The target is a bAvd-like domain-containing protein from Chloroflexota, with this sequence: MATQSPIFVKTEAFMVWLLNHTGKFPKDERFRLAKRIDDALFDFHKSLTQAAYETSAKAHLRQADLHLQLLRAYLRLALELKYSSPDQFRCAAEHLDEIGKLLGGWMKKALLG

The starting design is a minibinder of 86 residues: SDKADLLIKYIPKFADKAQKALLEDGLDSEEGIEAVFKAADEAIDKAFEALKSSDNLEDFQDALEDILEDFSDDIEDIIEEYKEEQ

Modelled complex:
Amino acid sequence: MATQSPIFVKTEAFMVWLLNHTGKFPKDERFRLAKRIDDALFDFHKSLTQAAYETSAKAHLRQADLHLQLLRAYLRLALELKYSSPDQFRCAAEHLDEIGKLLGGWMKKALLG
Amino acid sequence: SDKADLLIKYIPKFADKAQKALLEDGLDSEEGIEAVFKAADEAIDKAFEALKSSDNLEDFQDALEDILEDFSDDIEDIIEEYKEEQ
């Protein structure tokens, strides 16, 4: 799995978008909610990278899915706190849905392989 | 708000419990793994429902603790059920 595969391309594009978005949160939240979002995003990318380089990808892909779940919850909270607009939340959710479908496909392939 | 701060603290607790079940306790069946993710989704949904419905911070914290305890029990039940299928 190279950095050119669709899930890495979409994740890295989303990272650019999301880090720019969380960087604009109110100053106090940059050290709390924004940090939690950013950490979950980087941990997600790390888990994907580990899955690509290691022979037992299954555990790393499960870890990635947990980070994705955590990321969705924090973004939902950002919407509730109005740090994200409905349009910004919708944009993030669309990115995550595409990434989640690709992750699901990879997990299914890893299980069969 | 104070409720939001509390939810920020509790969301990782749900994820940590799920992570332990999936990685450290050796849960390996597909059905068990799906059950863990579903239980975590349900717990998080309940936490957001409690955020909207609780009257004050103390009631919200009590609700979050109850949800976490119920989730922890659900995880233990899932592990026991699907561990025996091995």

The site lies on the target's helices. Its nonpolar residues include Leu33, Leu66, Ala73, Leu77, Leu81 and Leu111, alongside aromatic Tyr74, polar Gln69 and charged residues such as Arg32, Arg36, Arg62, Asp65, Arg76 and Glu80. The binder meets this surface with its first and second helices.

All structures and effects described here come from computation, not from experiment. Each mutant is made from the running best, initially the starting design, and compared with it. Edits always refer to binder residues.

## Mutant 1

How does Ile8Val + Leu27Asp, in the first helix and the loop after it, affect the design?

The pair is predicted to weaken binding and is dropped. Binder Ile8 rests against target Leu33, Arg36 and Leu77, while Leu27 only grazes target Arg62. Valine may fill the space less well, but the mutant cannot be placed reliably on the target, and neither edit can be blamed alone.

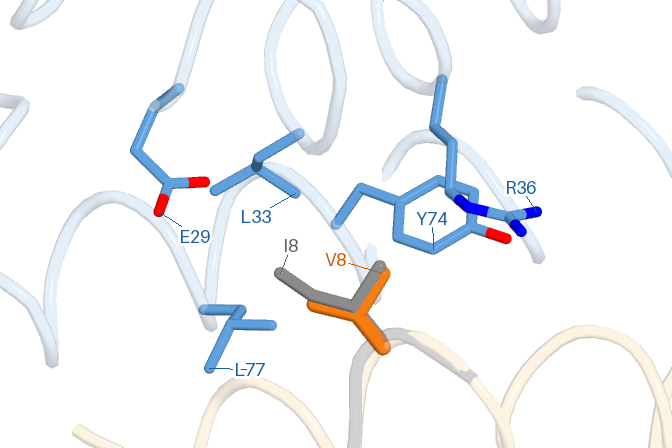
Ile8Val near target Leu33, Arg36 and Leu77, with the old side chain in gray, the new one in orange and target residues in blue. Each close-up shows one of several predicted models, with close polar atoms joined by dashes; only those that persist from model to model count as bonds in the text.

## Mutant 2

What follows from Phe48Gln in the second helix?

Predicted affinity decreases, so phenylalanine stays. Its ring lies against target Arg76, Leu77 and Glu80. The mutant yields no dependable model of the complex, but a polar amide is probably a poor substitute beside a leucine and the carbon stems of two charged side chains.

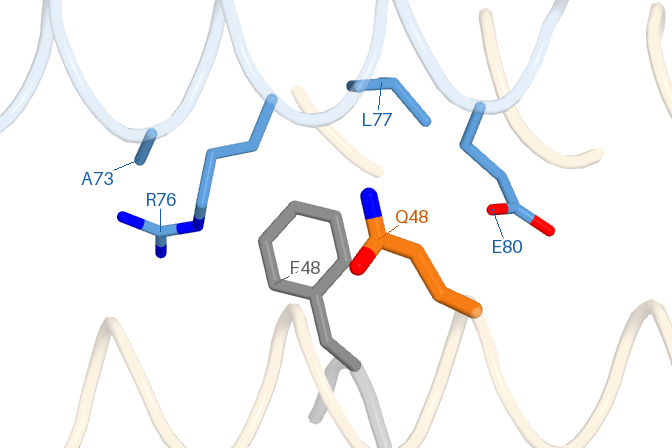
Phe48Gln with target Ala73, Arg76, Leu77 and Glu80.

## Mutant 3

What does Asp5Trp do near the start of the first helix?

It is predicted to be neutral and is not kept. Binder Asp5 forms a salt bridge with target Arg32 but also sits near the like charge of target Glu29. Tryptophan gives up both and leans on Arg32, while binder Leu27 gains a backbone hydrogen bond with target Arg62. These gains and losses may cancel.

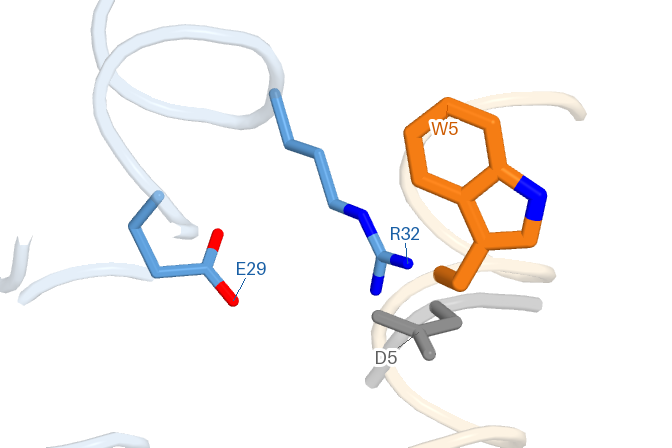
Asp5Trp beside target Glu29 and Arg32.

## Mutant 4

How does the design fare with Phe37Val in the second helix?

This edit is predicted to be deleterious and is discarded. Binder Phe37 covers target Asp65 and Leu66 and shares a backbone hydrogen bond with target Gln69. Valine presumably lacks the ring's reach, although the mutant's placement is too uncertain to show which contacts survive.

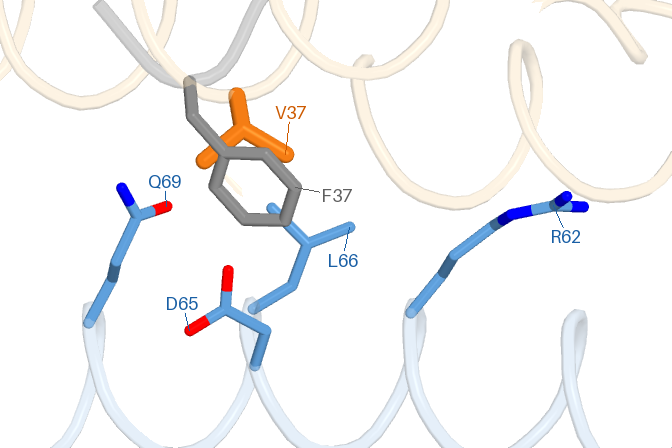
Phe37Val with target Arg62, Asp65, Leu66 and Gln69.

## Mutant 5

What is the effect of Ser1Asp + Lys52Ala, at the amino terminus and in the second helix?

Predicted affinity falls, and neither edit is kept. Binder Ser1 has no lasting contact with the target, whereas Lys52 forms a salt bridge with target Glu80. Alanine cannot supply that charge, which is a plausible cause, but the edits are not tested apart and no reliable bound arrangement emerges.

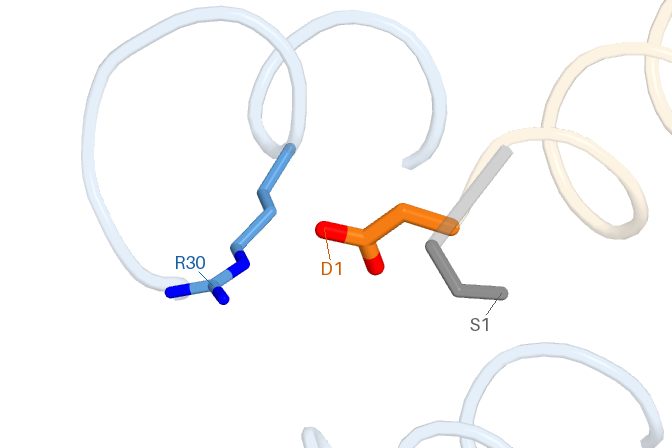
Ser1Asp shown with target Arg30.

## Mutant 6

Phe48Tyr adds a hydroxyl to a ring in the second helix. What happens?

The addition is predicted to weaken binding, leaving the starting design as the running best. The spot beside target Arg76, Leu77 and Glu80 may have no room for the hydroxyl, or may strip it of water without compensation. With no trustworthy model of this complex, both ideas are tentative.

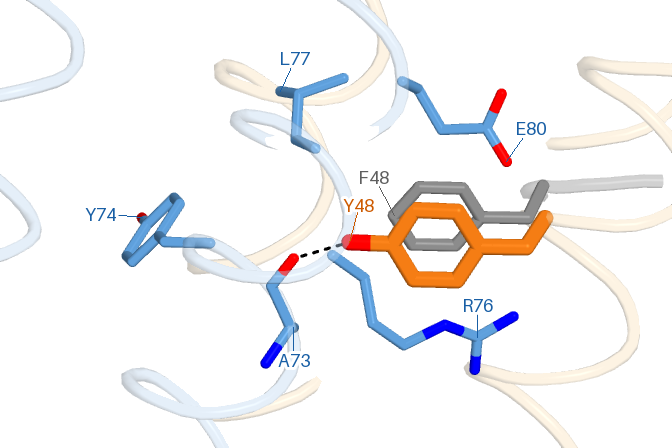
Phe48Tyr among target Ala73, Tyr74, Arg76, Leu77 and Glu80.

## Mutant 7

How does Leu22Phe, late in the first helix, compare?

It is predicted to strengthen binding and becomes the running best. Leucine only brushes target Arg62 and Leu66, whereas phenylalanine settles against Leu66. The larger side chain seems to close a gap, burying nonpolar surface on both partners.

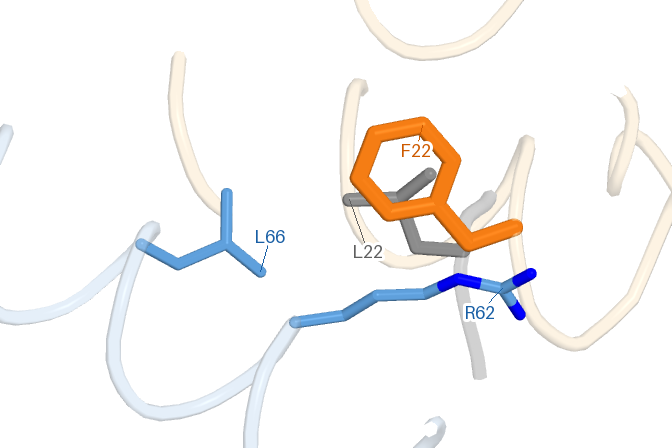
Leu22Phe beside target Arg62 and Leu66.

## Mutant 8

What comes of Ile33Val in the second helix?

Predicted affinity increases, and the edit joins Leu22Phe in the running best. Isoleucine presses against target Arg62, which the shorter valine only skims in this model. Meanwhile binder Asp28, in the loop, gains a salt bridge with target Lys58. Removing a methyl group may let the acidic loop sit closer to this basic patch.

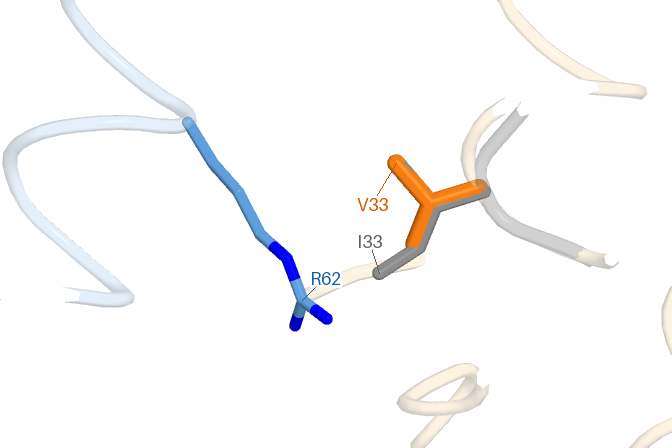
Ile33Val next to target Arg62.

## Mutant 9

What does Ala18Val in the first helix bring?

Predicted affinity is about the same, so alanine remains. Valine makes fuller contact with target Leu66 than alanine does, and binder Ala15 also reaches that leucine, but binder Phe22 loses its hold there. Packing around Leu66 appears to be redistributed with little net gain.

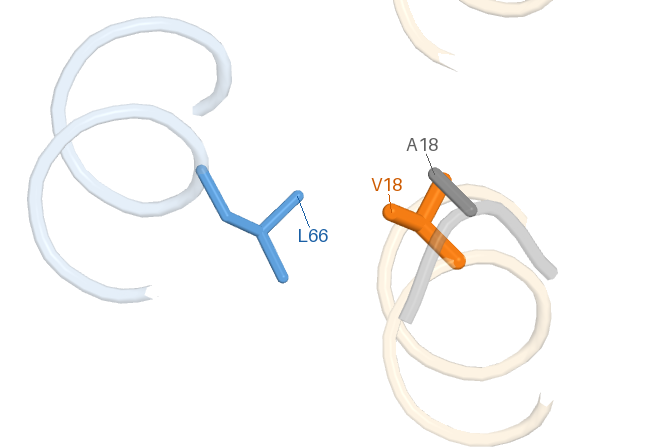
Ala18Val next to target Leu66.

## Mutant 10

How does the design respond to Ile8Tyr in the first helix?

The edit is predicted to be deleterious and is dropped. Isoleucine contacts target Leu33, Arg36 and Leu77. Tyrosine keeps the first two, hydrogen bonds to Arg36 and reaches target Arg32 and Tyr74, but loses Leu77. A close nonpolar fit between the two leucines may matter more than touching additional residues.

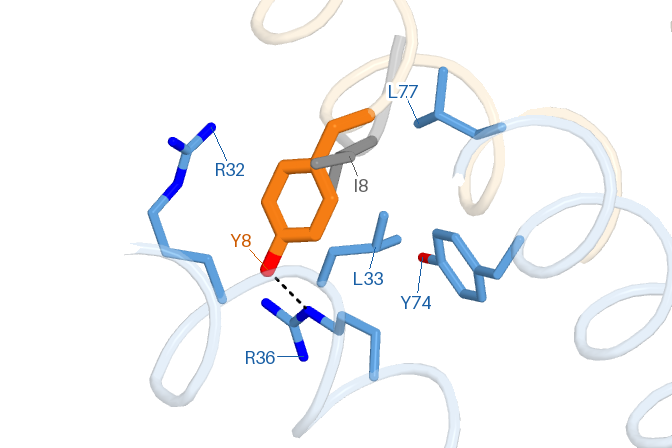
Ile8Tyr among target Arg32, Leu33, Arg36, Tyr74 and Leu77.

## Mutant 11

Phe37Ile exchanges one hydrophobic side chain for another. What is the result?

Predicted affinity decreases sharply, and Phe37 stays. In the running best the ring spans target Asp65, Leu66 and Gln69, but isoleucine retains only Asp65. Binder Gln19 also loses its contacts with target Gln63 and Leu66, and binder Asp28 its salt bridge with target Lys58. The broad, flat ring probably helps seat this whole region.

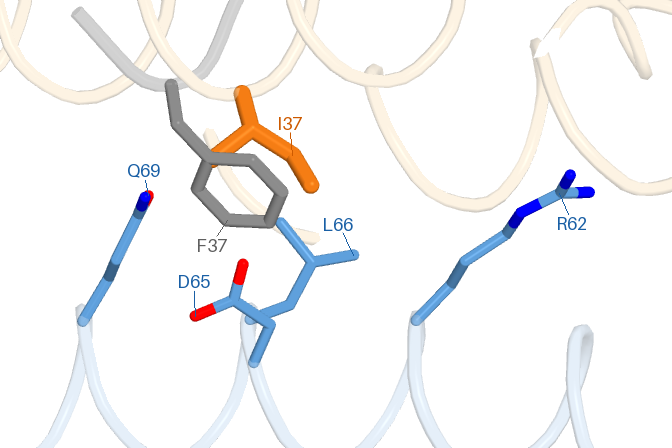
Phe37Ile with target Arg62, Asp65, Leu66 and Gln69.

## Mutant 12

What happens with Leu27Ile + Glu30Ala, in the loop and second helix?

Together they are predicted to weaken binding, and both are set aside. Either side chain at binder position 27 just grazes target Arg62, and alanine at 30 meets target Leu111 as glutamate does. The contacts do not explain the decline.

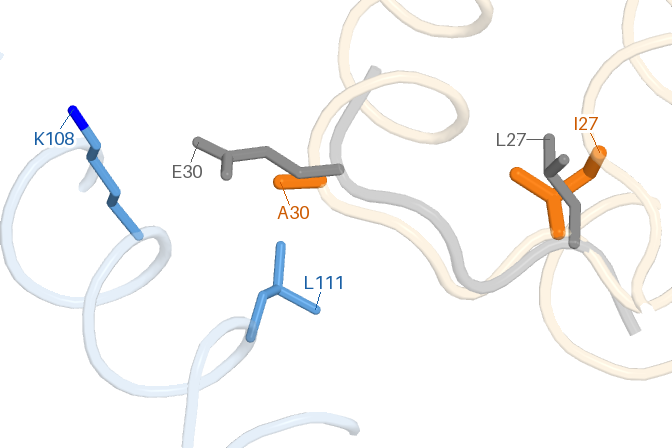
Leu27Ile + Glu30Ala, shown with target Lys108 and Leu111.

## Mutant 13

Glu42Lys reverses a charge in the second helix. How does it fare?

The reversal is predicted to be neutral, and the running best is unchanged. Neither side chain makes a persistent contact with the target, which probably explains why the charge matters little. Binder Ile44 gains contact with target Gln69, without evident benefit.

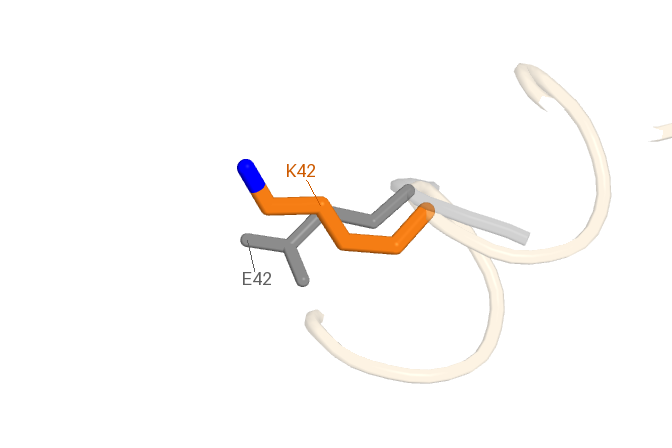
Glu42Lys, with no target residue near enough to be drawn.

## Mutant 14

What is the effect of Pro12Arg within the first helix?

Predicted affinity hardly moves, so proline is retained. It lightly touches target Arg36, Leu70 and Tyr74, while arginine lies along Leu70. Among other shifts, binder Leu7 gains contact with target Leu77 and binder Ala4 loses target Leu81. The helix seems to find a different but comparable fit.

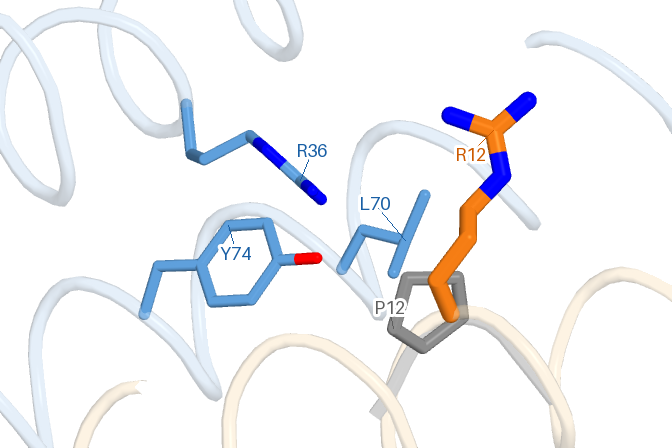
Pro12Arg near target Arg36, Leu70 and Tyr74.

## Mutant 15

How does Ala4Val + Asp45Ala, with an edit in each contacting helix, compare?

This combination is predicted to be deleterious and is not carried forward. Valine preserves the contact of binder position 4 with target Leu81, but alanine at 45 forfeits a salt bridge with target Arg76. That arginine also ends up near the like charge of binder Lys52. The lost charge pairing is the likelier cause, though neither edit is isolated.

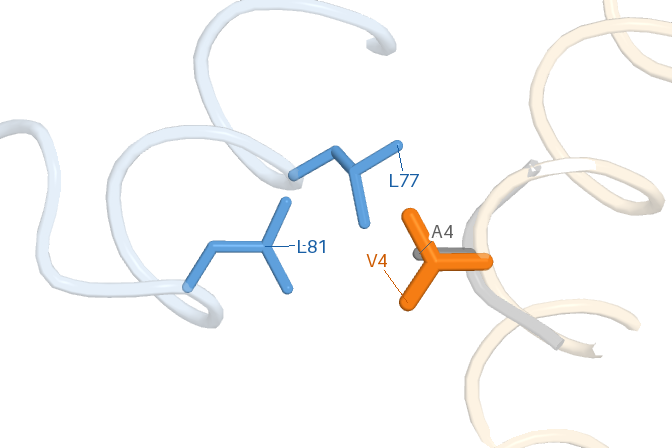
Ala4Val beside target Leu77 and Leu81.

## Mutant 16

What follows when Phe48His puts a different ring in the second helix?

It is predicted to weaken binding greatly and is discarded. Histidine still lies against target Arg76, Leu77 and Glu80 and adds a hydrogen bond to Glu80, while binder Lys52 loses its salt bridge to that residue. As with glutamine and tyrosine, a more polar side chain seems ill suited here, even with a hydrogen bond partner available.

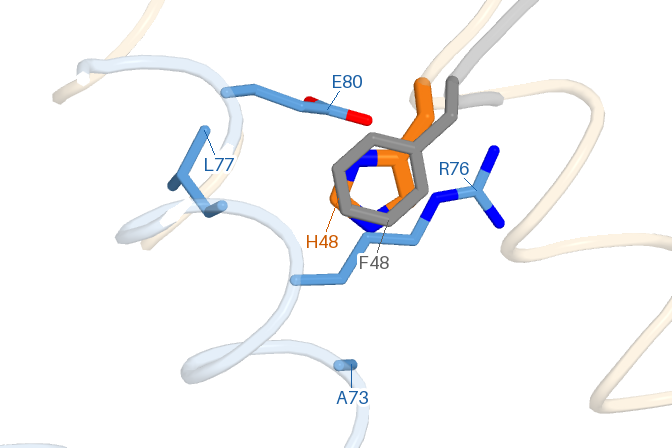
Phe48His with target Ala73, Arg76, Leu77 and Glu80.

## Mutant 17

What does Asp28Glu + Phe37Asn do in the loop and second helix?

Predicted affinity decreases, and the pair is dropped. Glutamate at binder position 28 keeps a backbone hydrogen bond with target Arg62 but loses the salt bridges to target Lys58 and Arg62. Asparagine hydrogen bonds to target Asp65 but gives up the ring's packing. Either loss could contribute, and a new backbone hydrogen bond between binder Leu27 and target Arg62 apparently does not compensate.

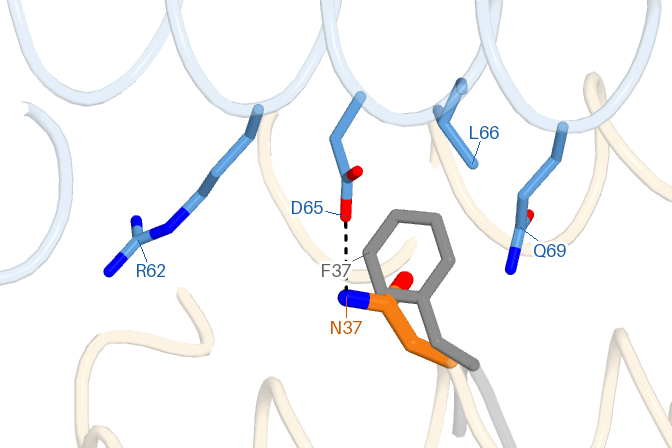
Phe37Asn with target Arg62, Asp65, Leu66 and Gln69.

## Mutant 18

What comes of Ala40Leu + Glu42Lys, both in the second helix?

The pair is predicted to be strongly beneficial and enters the running best. Alanine scarcely reaches target Gln69, whereas leucine fits against it, and binder Phe48 gains contact with target Ala73. Binder Phe37 and Asp41 lose their hydrogen bonds with Gln69, so better packing appears to outweigh those bonds. Lys42 still makes no steady contact and was predicted to be neutral alone, which points to Leu40 as the source of the gain.

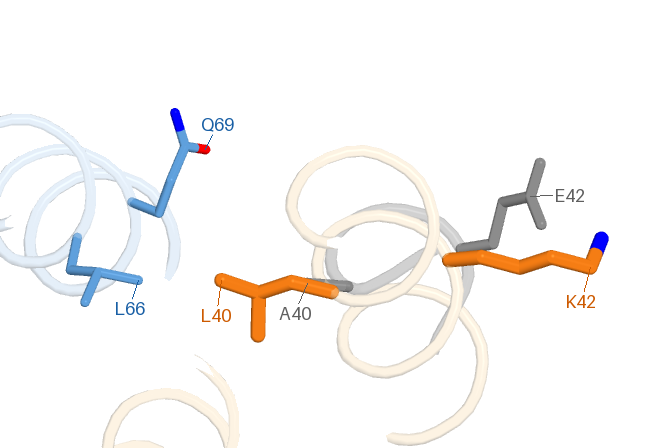
Ala40Leu + Glu42Lys, shown with target Leu66 and Gln69.

## Mutant 19

How does the design fare with Glu30Tyr + Phe48Trp in the second helix?

Predicted affinity drops steeply, and neither edit is adopted. Tyrosine extends the contact at target Leu111 to target Lys108 and Leu112. Tryptophan keeps target Arg76 and Leu77 but trades Ala73 for Glu80, and binder Asp28 loses its backbone hydrogen bond with target Arg62. Added bulk at both ends may unseat the helix, although the two edits' effects cannot be separated.

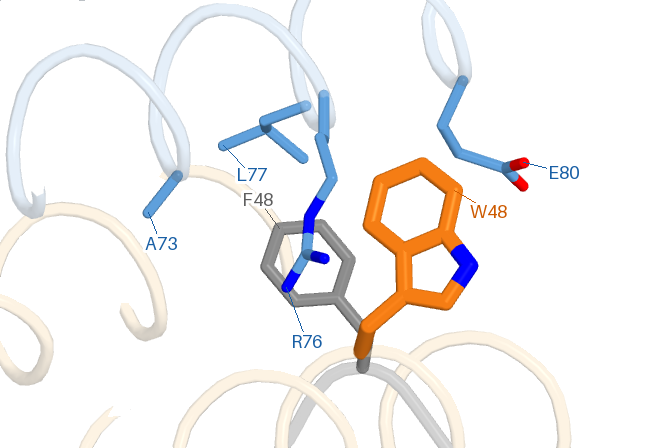
Phe48Trp with target Ala73, Arg76, Leu77 and Glu80.

## The resulting design

The best design overall is mutant 18, which carries Leu22Phe + Ile33Val + Ala40Leu + Glu42Lys and is predicted to bind far more strongly than the starting design.

Its sequence is: SDKADLLIKYIPKFADKAQKAFLEDGLDSEEGVEAVFKALDKAIDKAFEALKSSDNLEDFQDALEDILEDFSDDIEDIIEEYKEEQ

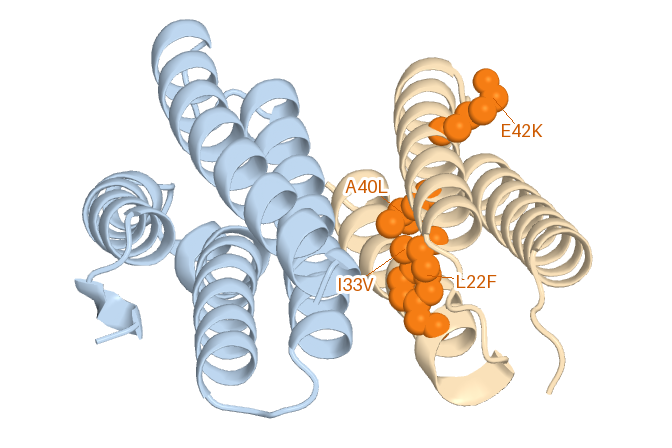
The whole final complex, with the target in pale blue, the binder in pale orange and the side chains that differ from the start as orange spheres.

## What this target wants from a binder

The predictions favor a largely nonpolar face built around two phenylalanines in the binder's second helix. Phe37 covers target Asp65, Leu66 and Gln69, and Phe48 covers target Ala73, Arg76 and Leu77. Between them, leucine at 40 fits against target Gln69 and Ile44 meets target Ala73. In the first helix, isoleucine is favored at 8, between target Leu33 and Leu77, and phenylalanine at 22, against target Leu66. Larger side chains appear to help at 22 and 40, while the smaller valine is preferred at 33.

Around that face, the favored design pairs acidic residues with the target's basic ones: binder Asp28 with target Lys58 and Arg62, and binder Asp45 with target Arg76. Both seem worth keeping, though they are altered only in double mutants. Binder positions 5, 12, 18 and 42 tolerate the substitutions tried.

The predictions argue against small branched side chains at 37, more polar ones at 48, tyrosine at 8, and enlarging 30 and 48 together. An extra contact or hydrogen bond is not favored when it comes at the expense of a close nonpolar fit.